The target was a DUF721 domain-containing protein from the Bacteroidota/Chlorobiota group.

Target sequence: MAASRKPRSTSKPIGEALEGLIKDLGIEPKLREYEAVLRWEEAVGAHIAKIATAERIQNGVLGVRVTNGTWRYELTLRKKDLIAKLNSALGAEIVKDIRLY

Starting minibinder: SNSEQWKEILRRLRKRFGVEPKPKKDGLKAKSPEEYKERLKEKEKRLEELKKEYEEGKDKMSPRERRRRKRLFNFVEEIIDDRFEIVDEVIRQ

Co-folded model of the target and the binder:
Amino acid sequence: MAASRKPRSTSKPIGEALEGLIKDLGIEPKLREYEAVLRWEEAVGAHIAKIATAERIQNGVLGVRVTNGTWRYELTLRKKDLIAKLNSALGAEIVKDIRLY
Amino acid sequence: SNSEQWKEILRRLRKRFGVEPKPKKDGLKAKSPEEYKERLKEKEKRLEELKKEYEEGKDKMSPRERRRRKRLFNFVEEIIDDRFEIVDEVIRQ
């Protein structure tokens, strides 16, 4: 029955230092959308993250830079699977499409 | 800077970001393009302060945390810059 509280002396959460600024700008929905970029590596795994980097998102369209054309073609074939992985990780249907470049 | 310019700025902000300047005291409360630019400058200054604090403390962060924080700074900076551009585009017209 240890009702011990834990020191919350961590600054680990991304965005905590920016919380006030984000609220003042009223961009919490945009940040929620941007979580797709921030969590790309976690959602798709290290193998894909080595060859493809999420850089931006606008109106549900995630922009992903790919190292070469062979991988860009392969990832295009898997686009729907990648979208499903991302949205599952995000807990909502945030990503509508992926633009590979 | 008439009320038509301000209405157009609000329309573009709503379309691009889903927001308008908030009616509260400390947010981006603004009634004109000029006031809105002043509020944006205040937020830009705050962002630079946060970047400086980050630089002073980044050695205590993991590489993954640094990458995430850097991306988040770029995200916020891009939003602020985009909003400045919207105001400037409307004023030029």
């Amino acid at each position: 029955m240890a009702a011990s509280r834990k020191p919350r002396s961590t600054s680990k959460p991304i965005g905590e230092a920016l919380e006030g600024l984000i609220k003042d700008l009223g961009i919490e929905p945009k940040l929620r959308e941007y979580e797709a970029v921030l969590r790309w590596e976690e959602a798709v795994g290290a193998h894909i993250a080595k060859i493809a980097t999420a850089e931006r998102i606008q109106n549900g369209v995630l922009g992903v830079r790919v190292t070469n054309g062979t991988w860009r073609y392969e990832l295009t074939l898997r686009k729907k699977d990648l979208i499903a992985k991302l949205n599952s990780a995000l807990g909502a249907e945030i990503v509508k499409d992926i633009r590979l470049y | 800077s008439n009320s038509e310019q301000w209405k157009e700025i609000l329309r573009r902000l709503r379309k691009r970001f889903g927001v308008e300047p908030k009616p509260k005291k400390d947010g981006l409360k603004a009634k004109s393009p000029e006031e809105y630019k002043e509020r944006l400058k205040e937020k830009e200054k705050r962002l630079e302060e946060l970047k400086k604090e980050y630089e002073e403390g980044k050695d205590k962060m993991s590489p993954r945390e640094r990458r995430r924080r850097k991306r988040l700074f770029n995200f916020v900076e891009e939003i602020i810059d985009d909003r400045f551009e919207i105001v400037d585009e409307v004023i030029r017209q």

All structures and binding effects here are a prediction model's presumably sensible guesses, and none was measured.

The first candidate changed the binder's G to K at position 27 and F to W at position 73. G27, in a loop, had grazed target D24, while F73 on helix 3 had rested against target L18. The result was a large predicted loss, so the start remained the working design. No reliable complex emerged. Tryptophan may have been too bulky, though the lysine could also have been responsible.

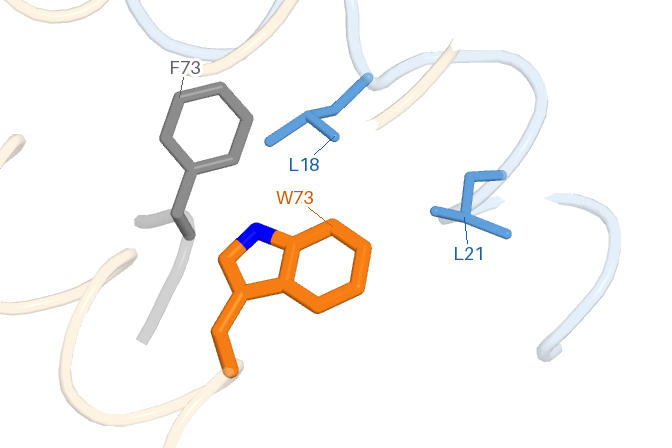
F to W at position 73 near target L18 and L21, overlaid on the earlier pose, with the old side chain gray, the new one orange and target residues blue. Dashes in these pictures mark polar contacts in a single prediction; a bond that most other predictions lack is treated as absent in the text.

V to M at position 19 came with F to L at position 73. The loop valine had brushed target G26, and the phenylalanine had met target L18. This pair was predicted to be beneficial and entered the working design. L73 kept the L18 contact, M19 had no steady partner, and binder R69 lost its hydrogen bond to the backbone of target S11. Leucine perhaps fitted this hydrophobic spot better than a ring, but its effect was not isolated.

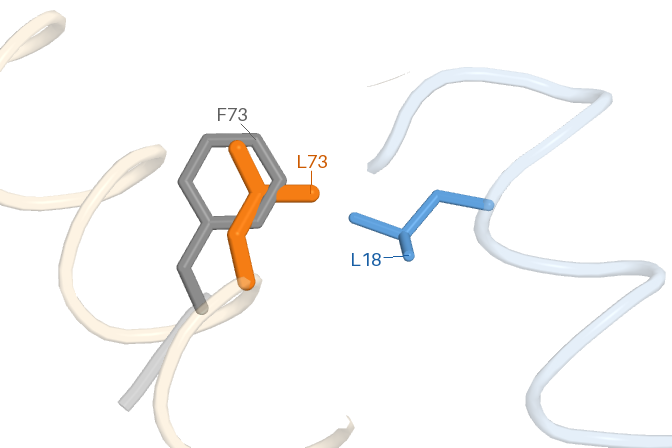
F to L at position 73 beside target L18.

Next came R to Y at position 16 and I to Y at position 80. R16 on helix 1 had just reached target K30, and I80 on helix 3 had leaned on target L25. A large predicted loss ruled them out. The binder could not be placed with confidence, so crowding by Y80 is only a plausible explanation.

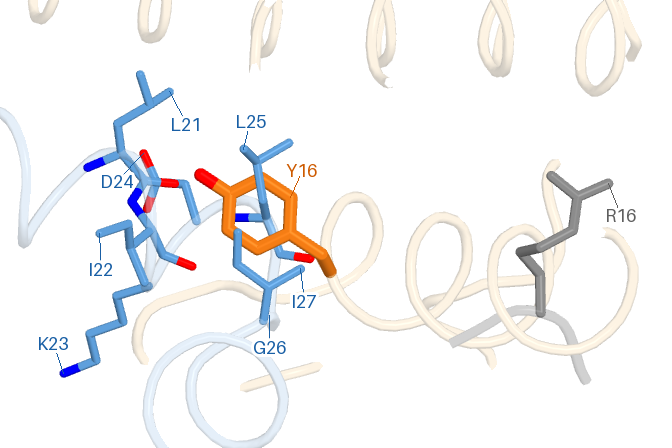
R to Y at position 16, overlaid on the earlier pose, with target L21 through I27.

Another candidate combined I to L at position 9, which had no steady target contact, with I to Q at position 79, where helix 3 met target I27. It gave a predicted gain, and both changes were kept. L9 stayed unengaged and Q79 still met I27. Binder F75 now reached I27 too, while binder R83 lost its hydrogen bond to the backbone of target L25. Glutamine may have suited a partly exposed site, offering carbons for packing and a polar tip for water.

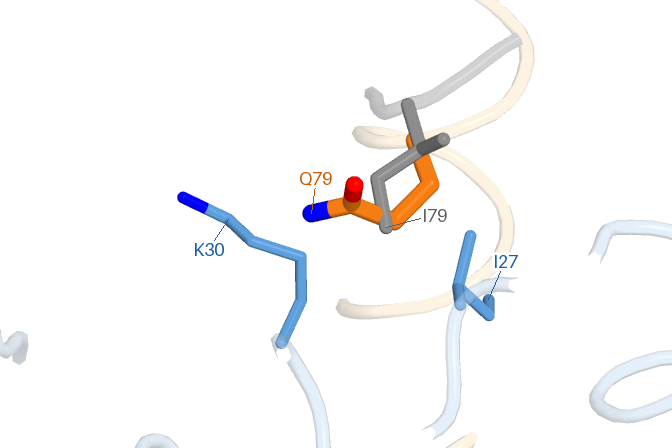
I to Q at position 79 with target I27 and K30.

G to L at position 27 replaced the glycine grazing target D24, alongside K to E at position 60, a helix 2 site with no regular partner. The pair was predicted to be neutral and was not kept. L27 reached target L25, while binder R46 met target L21 and took over the D24 salt bridge from binder K43. The extra packing apparently added little.

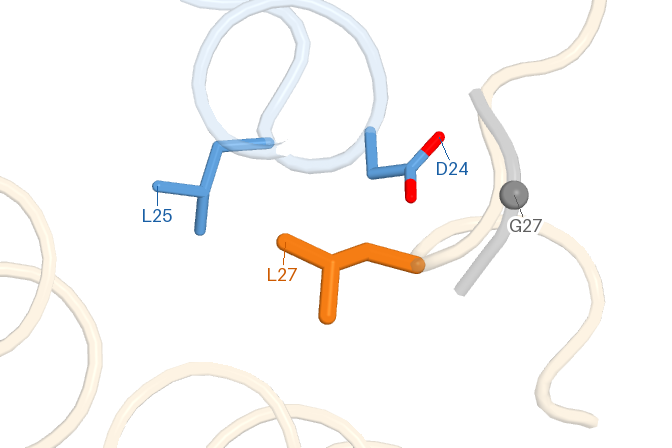
G to L at position 27 near target D24 and L25, with the old binder overlaid on the new pose.

On helix 3, R to Q at position 69 was paired with F to L at position 75. R69 had skimmed target S11, I14, G15 and L18, while F75 had lain against target I27, K30, L31 and Y34. A predicted loss left the working design unchanged. Q69 met I14 and hydrogen-bonded to the G15 backbone, and packing grew elsewhere, but L75 no longer reached I27. Leucine probably could not cover the patch as the ring had.

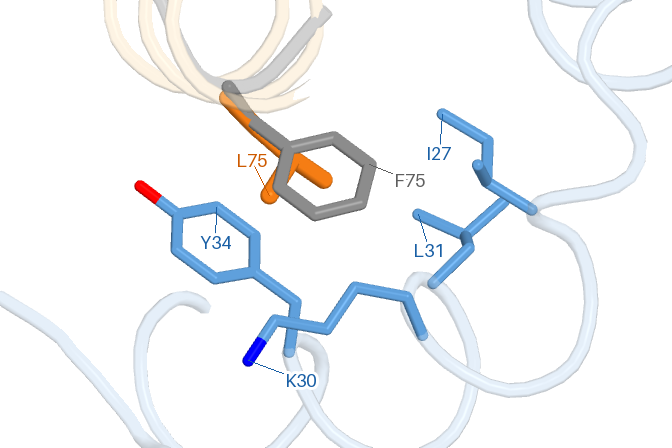
F to L at position 75 with target I27, K30, L31 and Y34.

In the loop, M to F at position 19 and D to L at position 26 replaced a methionine lying on target P29 and an aspartate brushing target D24, L25 and G26. The predicted effect was neutral, and neither was retained. F19 had no stable contact, L26 only grazed D24, and the D24 salt bridge again passed from binder K43 to R46. The added hydrophobic groups seemed to find nothing to bury against.

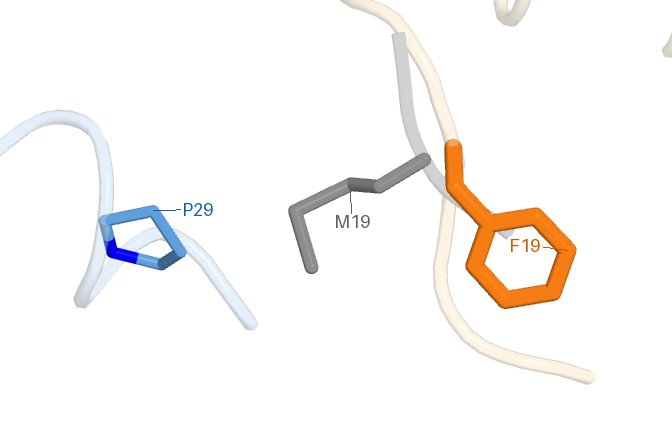
M to F at position 19 near target P29.

R to A at position 46, where helix 2 lightly touched target A17, accompanied L to D at position 73, the contact with target L18. These were predicted to be deleterious and were dropped. The binder shifted, with A46 settling against A17 and L18 and D73 losing steady contact. The cost of burying a carboxylate against leucine was a likely contributor.

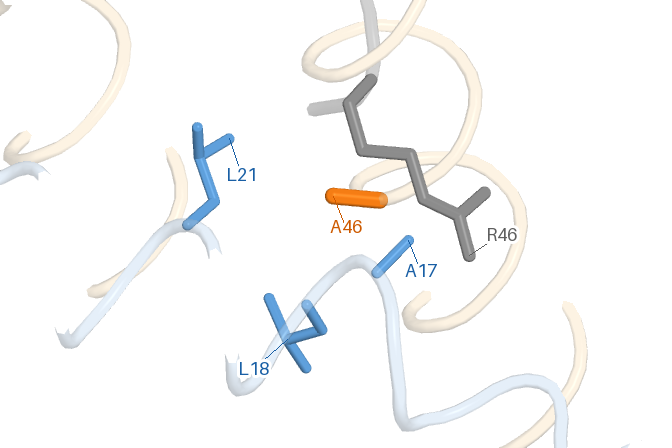
R to A at position 46 with target A17, L18 and L21.

L to K at position 28 was tried with V to W at position 76. The loop leucine had contacted target D24, and the helix 3 valine had sat against target L21 and I22. This was predicted to be strongly deleterious and was discarded. No dependable pose remained to inspect, but tryptophan could easily have overfilled a space suited to valine.

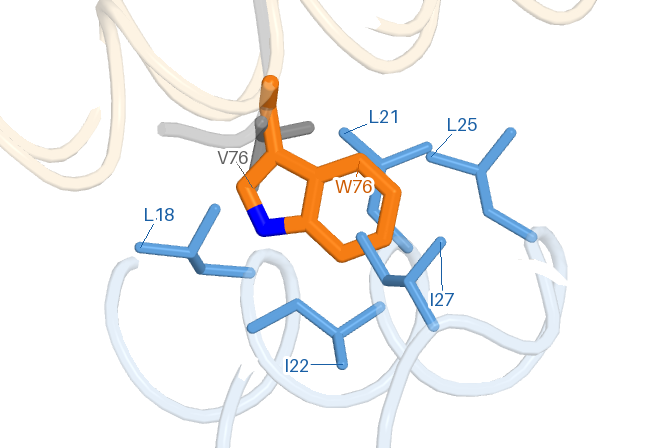
V to W at position 76, overlaid on the earlier pose, with target L18, L21, I22, L25 and I27.

R to E at position 69 and F to Q at position 75 revisited the arginine skimming the region around target I14 and the ring covering target I27, K30, L31 and Y34. The predicted loss was large, and the working design stood. E69 only brushed I14 and G15, while Q75 retained just L31. Losing the broad hydrophobic face at 75 probably mattered, consistent with the smaller loss in the leucine candidate, although position 69 differed too.

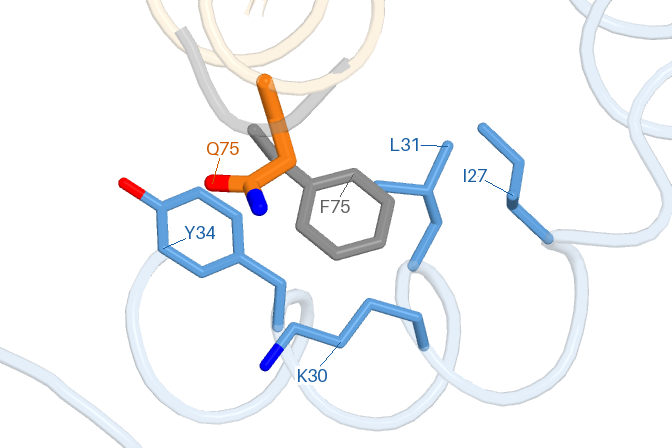
F to Q at position 75 with target I27, K30, L31 and Y34.

R to W at position 68 and R to F at position 69 replaced, respectively, a salt bridge partner of target E35 and the loose contact around target I14. Together they were predicted to be deleterious and were set aside. W68 lay on target P7, and F69 on target S11, I14 and G15. This packing presumably failed to repay the lost charge pair.

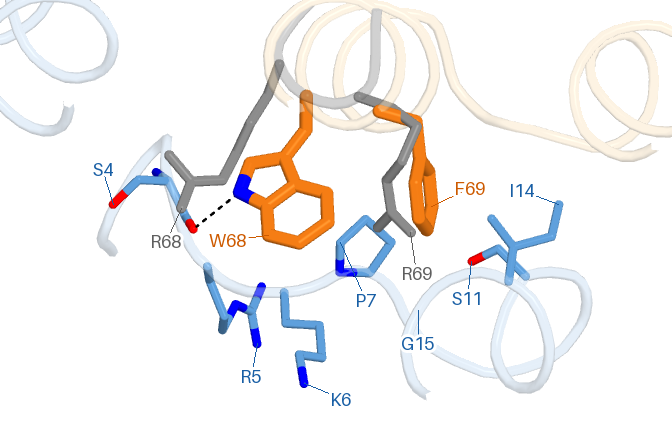
R to W at position 68 and R to F at position 69, with target S4 through P7, S11, I14 and G15.

Then came L to N at position 28 and R to L at position 83. L28 had rested on target D24, while R83 on helix 3 had only grazed target L25 and I27. A predicted gain made this the working design. N28 had no steady contact and L83 merely brushed L25. Binder R46 met target L21 and replaced binder K43 in the D24 salt bridge, and binder F75 lost I27. Since the same bridge swap had occurred in neutral candidates, the contacts did not readily explain the gain.

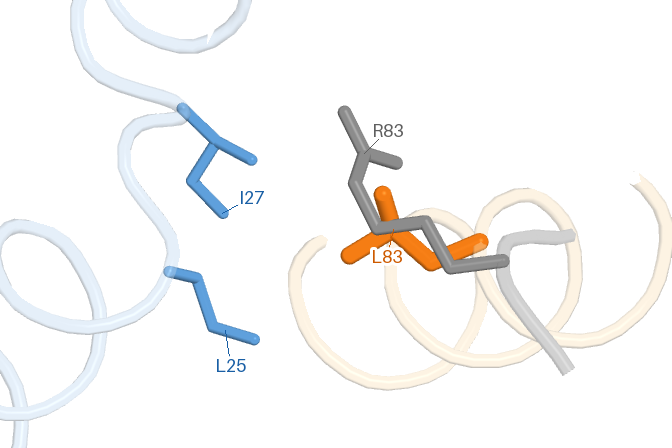
R to L at position 83 near target L25 and I27.

R to L at position 69, by now against target I14, was combined with L to I at position 72, against target L18 and L38. The prediction was essentially unchanged, so neither was adopted. I72 kept both partners, L69 met target S11 and I14, and binder M61 also reached S11. Both sites seemed to tolerate these aliphatic replacements.

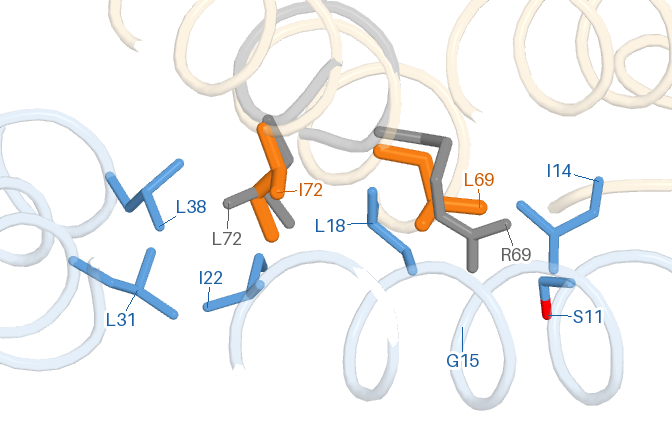
R to L at position 69 and L to I at position 72, with target residues including S11, I14, L18 and L38.

M to R at position 19 and L to Y at position 40 altered residues that had lightly touched target G26 and L25, respectively. The candidate was rejected with a predicted loss. Y40 on helix 2 settled onto L25 and R19 grazed target P29, but binder R16 now sat near target K30. Repulsion between those positive charges may have outweighed the new packing.

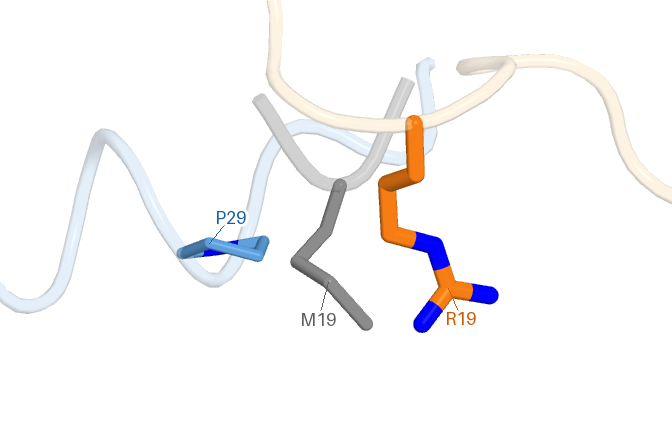
M to R at position 19 near target P29, with the old binder overlaid on the new pose.

F to I at position 17 came with R to Q at position 67. F17 on helix 1 had lain along target K30, and R67 had scarcely reached target E41. Predicted to be neutral, the pair was not carried forward. I17 still met K30 and Q67 had no steady partner, suggesting that neither the ring nor this arginine was essential.

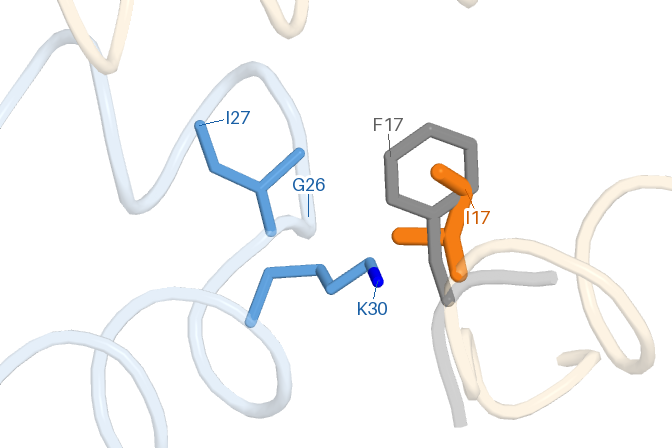
F to I at position 17 with target G26, I27 and K30.

E to D at position 20 and E to Q at position 56 involved loop and helix 2 residues without lasting target contacts. Neither gain nor loss was predicted, and the working design stayed. The new residues were equally unengaged, which likely explains the indifference.

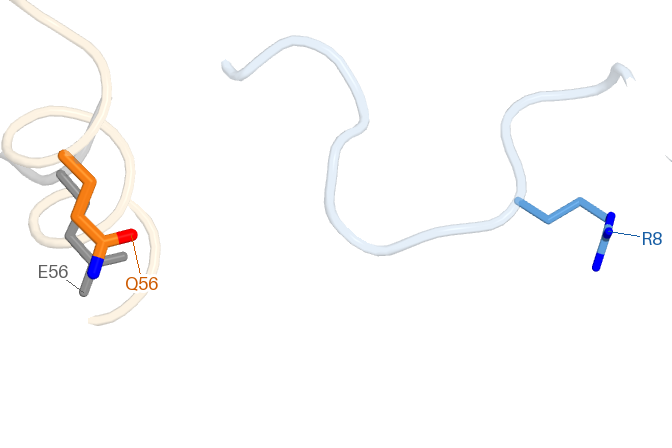
E to Q at position 56 with target R8.

K to R at position 24, a loop site without a steady partner, accompanied Q to F at position 79, which touched target I27. This brought a predicted loss and was dropped. R24 remained free, while F79 and binder F75 both met I27. The contacts gave no clear reason, though the earlier glutamine result also hinted that this site preferred some polarity.

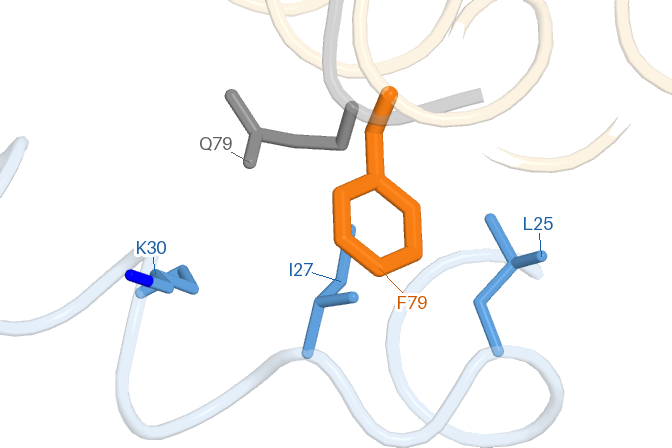
Q to F at position 79 with target L25, I27 and K30.

F to D at position 17 and L to S at position 73 replaced side chains resting on target K30 and L18, respectively. They were predicted to be deleterious and were not kept. D17 formed a salt bridge with K30, but S73 hardly reached L18. Binder R16 also approached K30, and binder R46 lost its bridge to target D24. Poorer coverage of L18 was a likely cause, echoing the candidate with aspartate at 73.

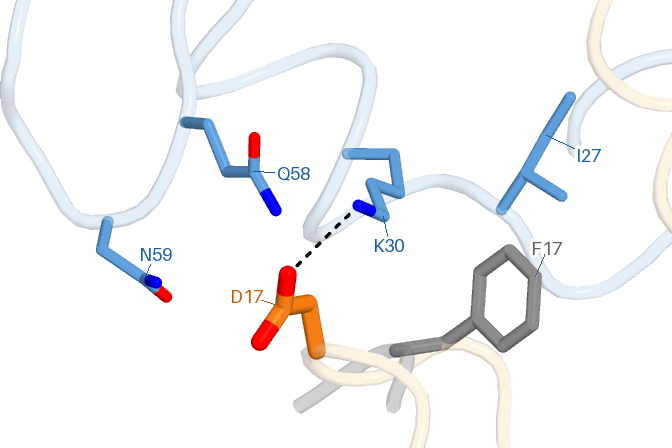
F to D at position 17 with target I27, K30, Q58 and N59.

P to D at position 21 was paired with K to E at position 43. The loop proline had no steady contact, whereas K43 on helix 2 had stretched across target L21, D24 and L25. The predicted effect was neutral, leaving the working design in place. Binder D21 stayed unengaged, and E43 held both leucines despite its like charge near D24. Packing apparently mattered more than charge here, perhaps because binder R46 supplied the salt bridge.

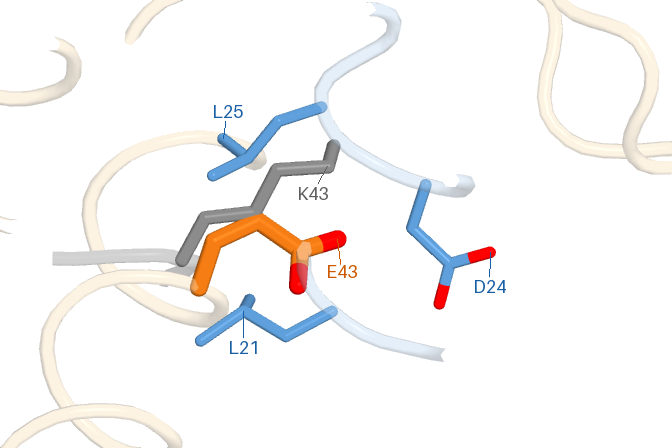
K to E at position 43 with target L21, D24 and L25.

The best design overall carried L9, M19, N28, L73, Q79 and L83. It showed a large predicted gain over the start and a confidently modelled interface.

Final sequence: SNSEQWKELLRRLRKRFGMEPKPKKDGNKAKSPEEYKERLKEKEKRLEELKKEYEEGKDKMSPRERRRRKRLLNFVEEQIDDLFEIVDEVIRQ

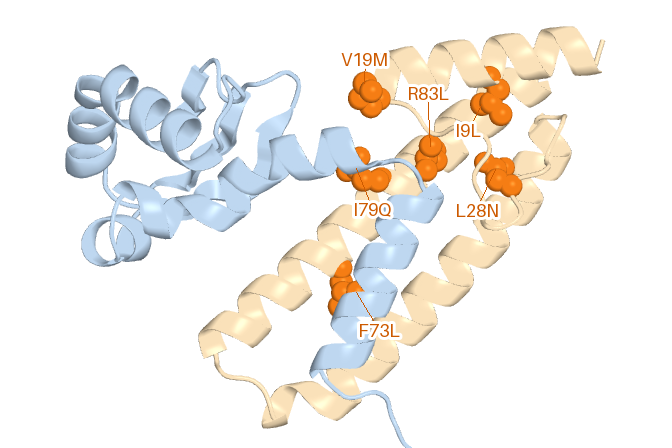
The final complex, with the target pale blue, the binder pale orange and side chains differing from the start as orange spheres.

The predictions favored a binder that covered the target's hydrophobic helical surface with well-fitted side chains. On binder helix 3, that meant leucine at 73 against target L18, leucine or isoleucine at 72 against L18 and L38, valine at 76 against L21 and I22, and isoleucine at 80 against L25. Phenylalanine was preferred at 75, across target K30, L31 and Y34, and glutamine at 79, beside target I27. From helix 2, binder K43, L47 and L50 added coverage of target A17, L18, L21 and L25. Polar contacts completed the interface: binder R46 and R68 paired with target D24 and E35, and binder R71 hydrogen-bonded to the backbone of target A54.

Because changes came in pairs, individual preferences remain inferences. With that caution, the predictions argued against large aromatics at binder positions 73, 76, 79 and 80, small polar residues at 73, removing the ring at 75, trading the R68 salt bridge for bulk, and bringing positive charge near target K30.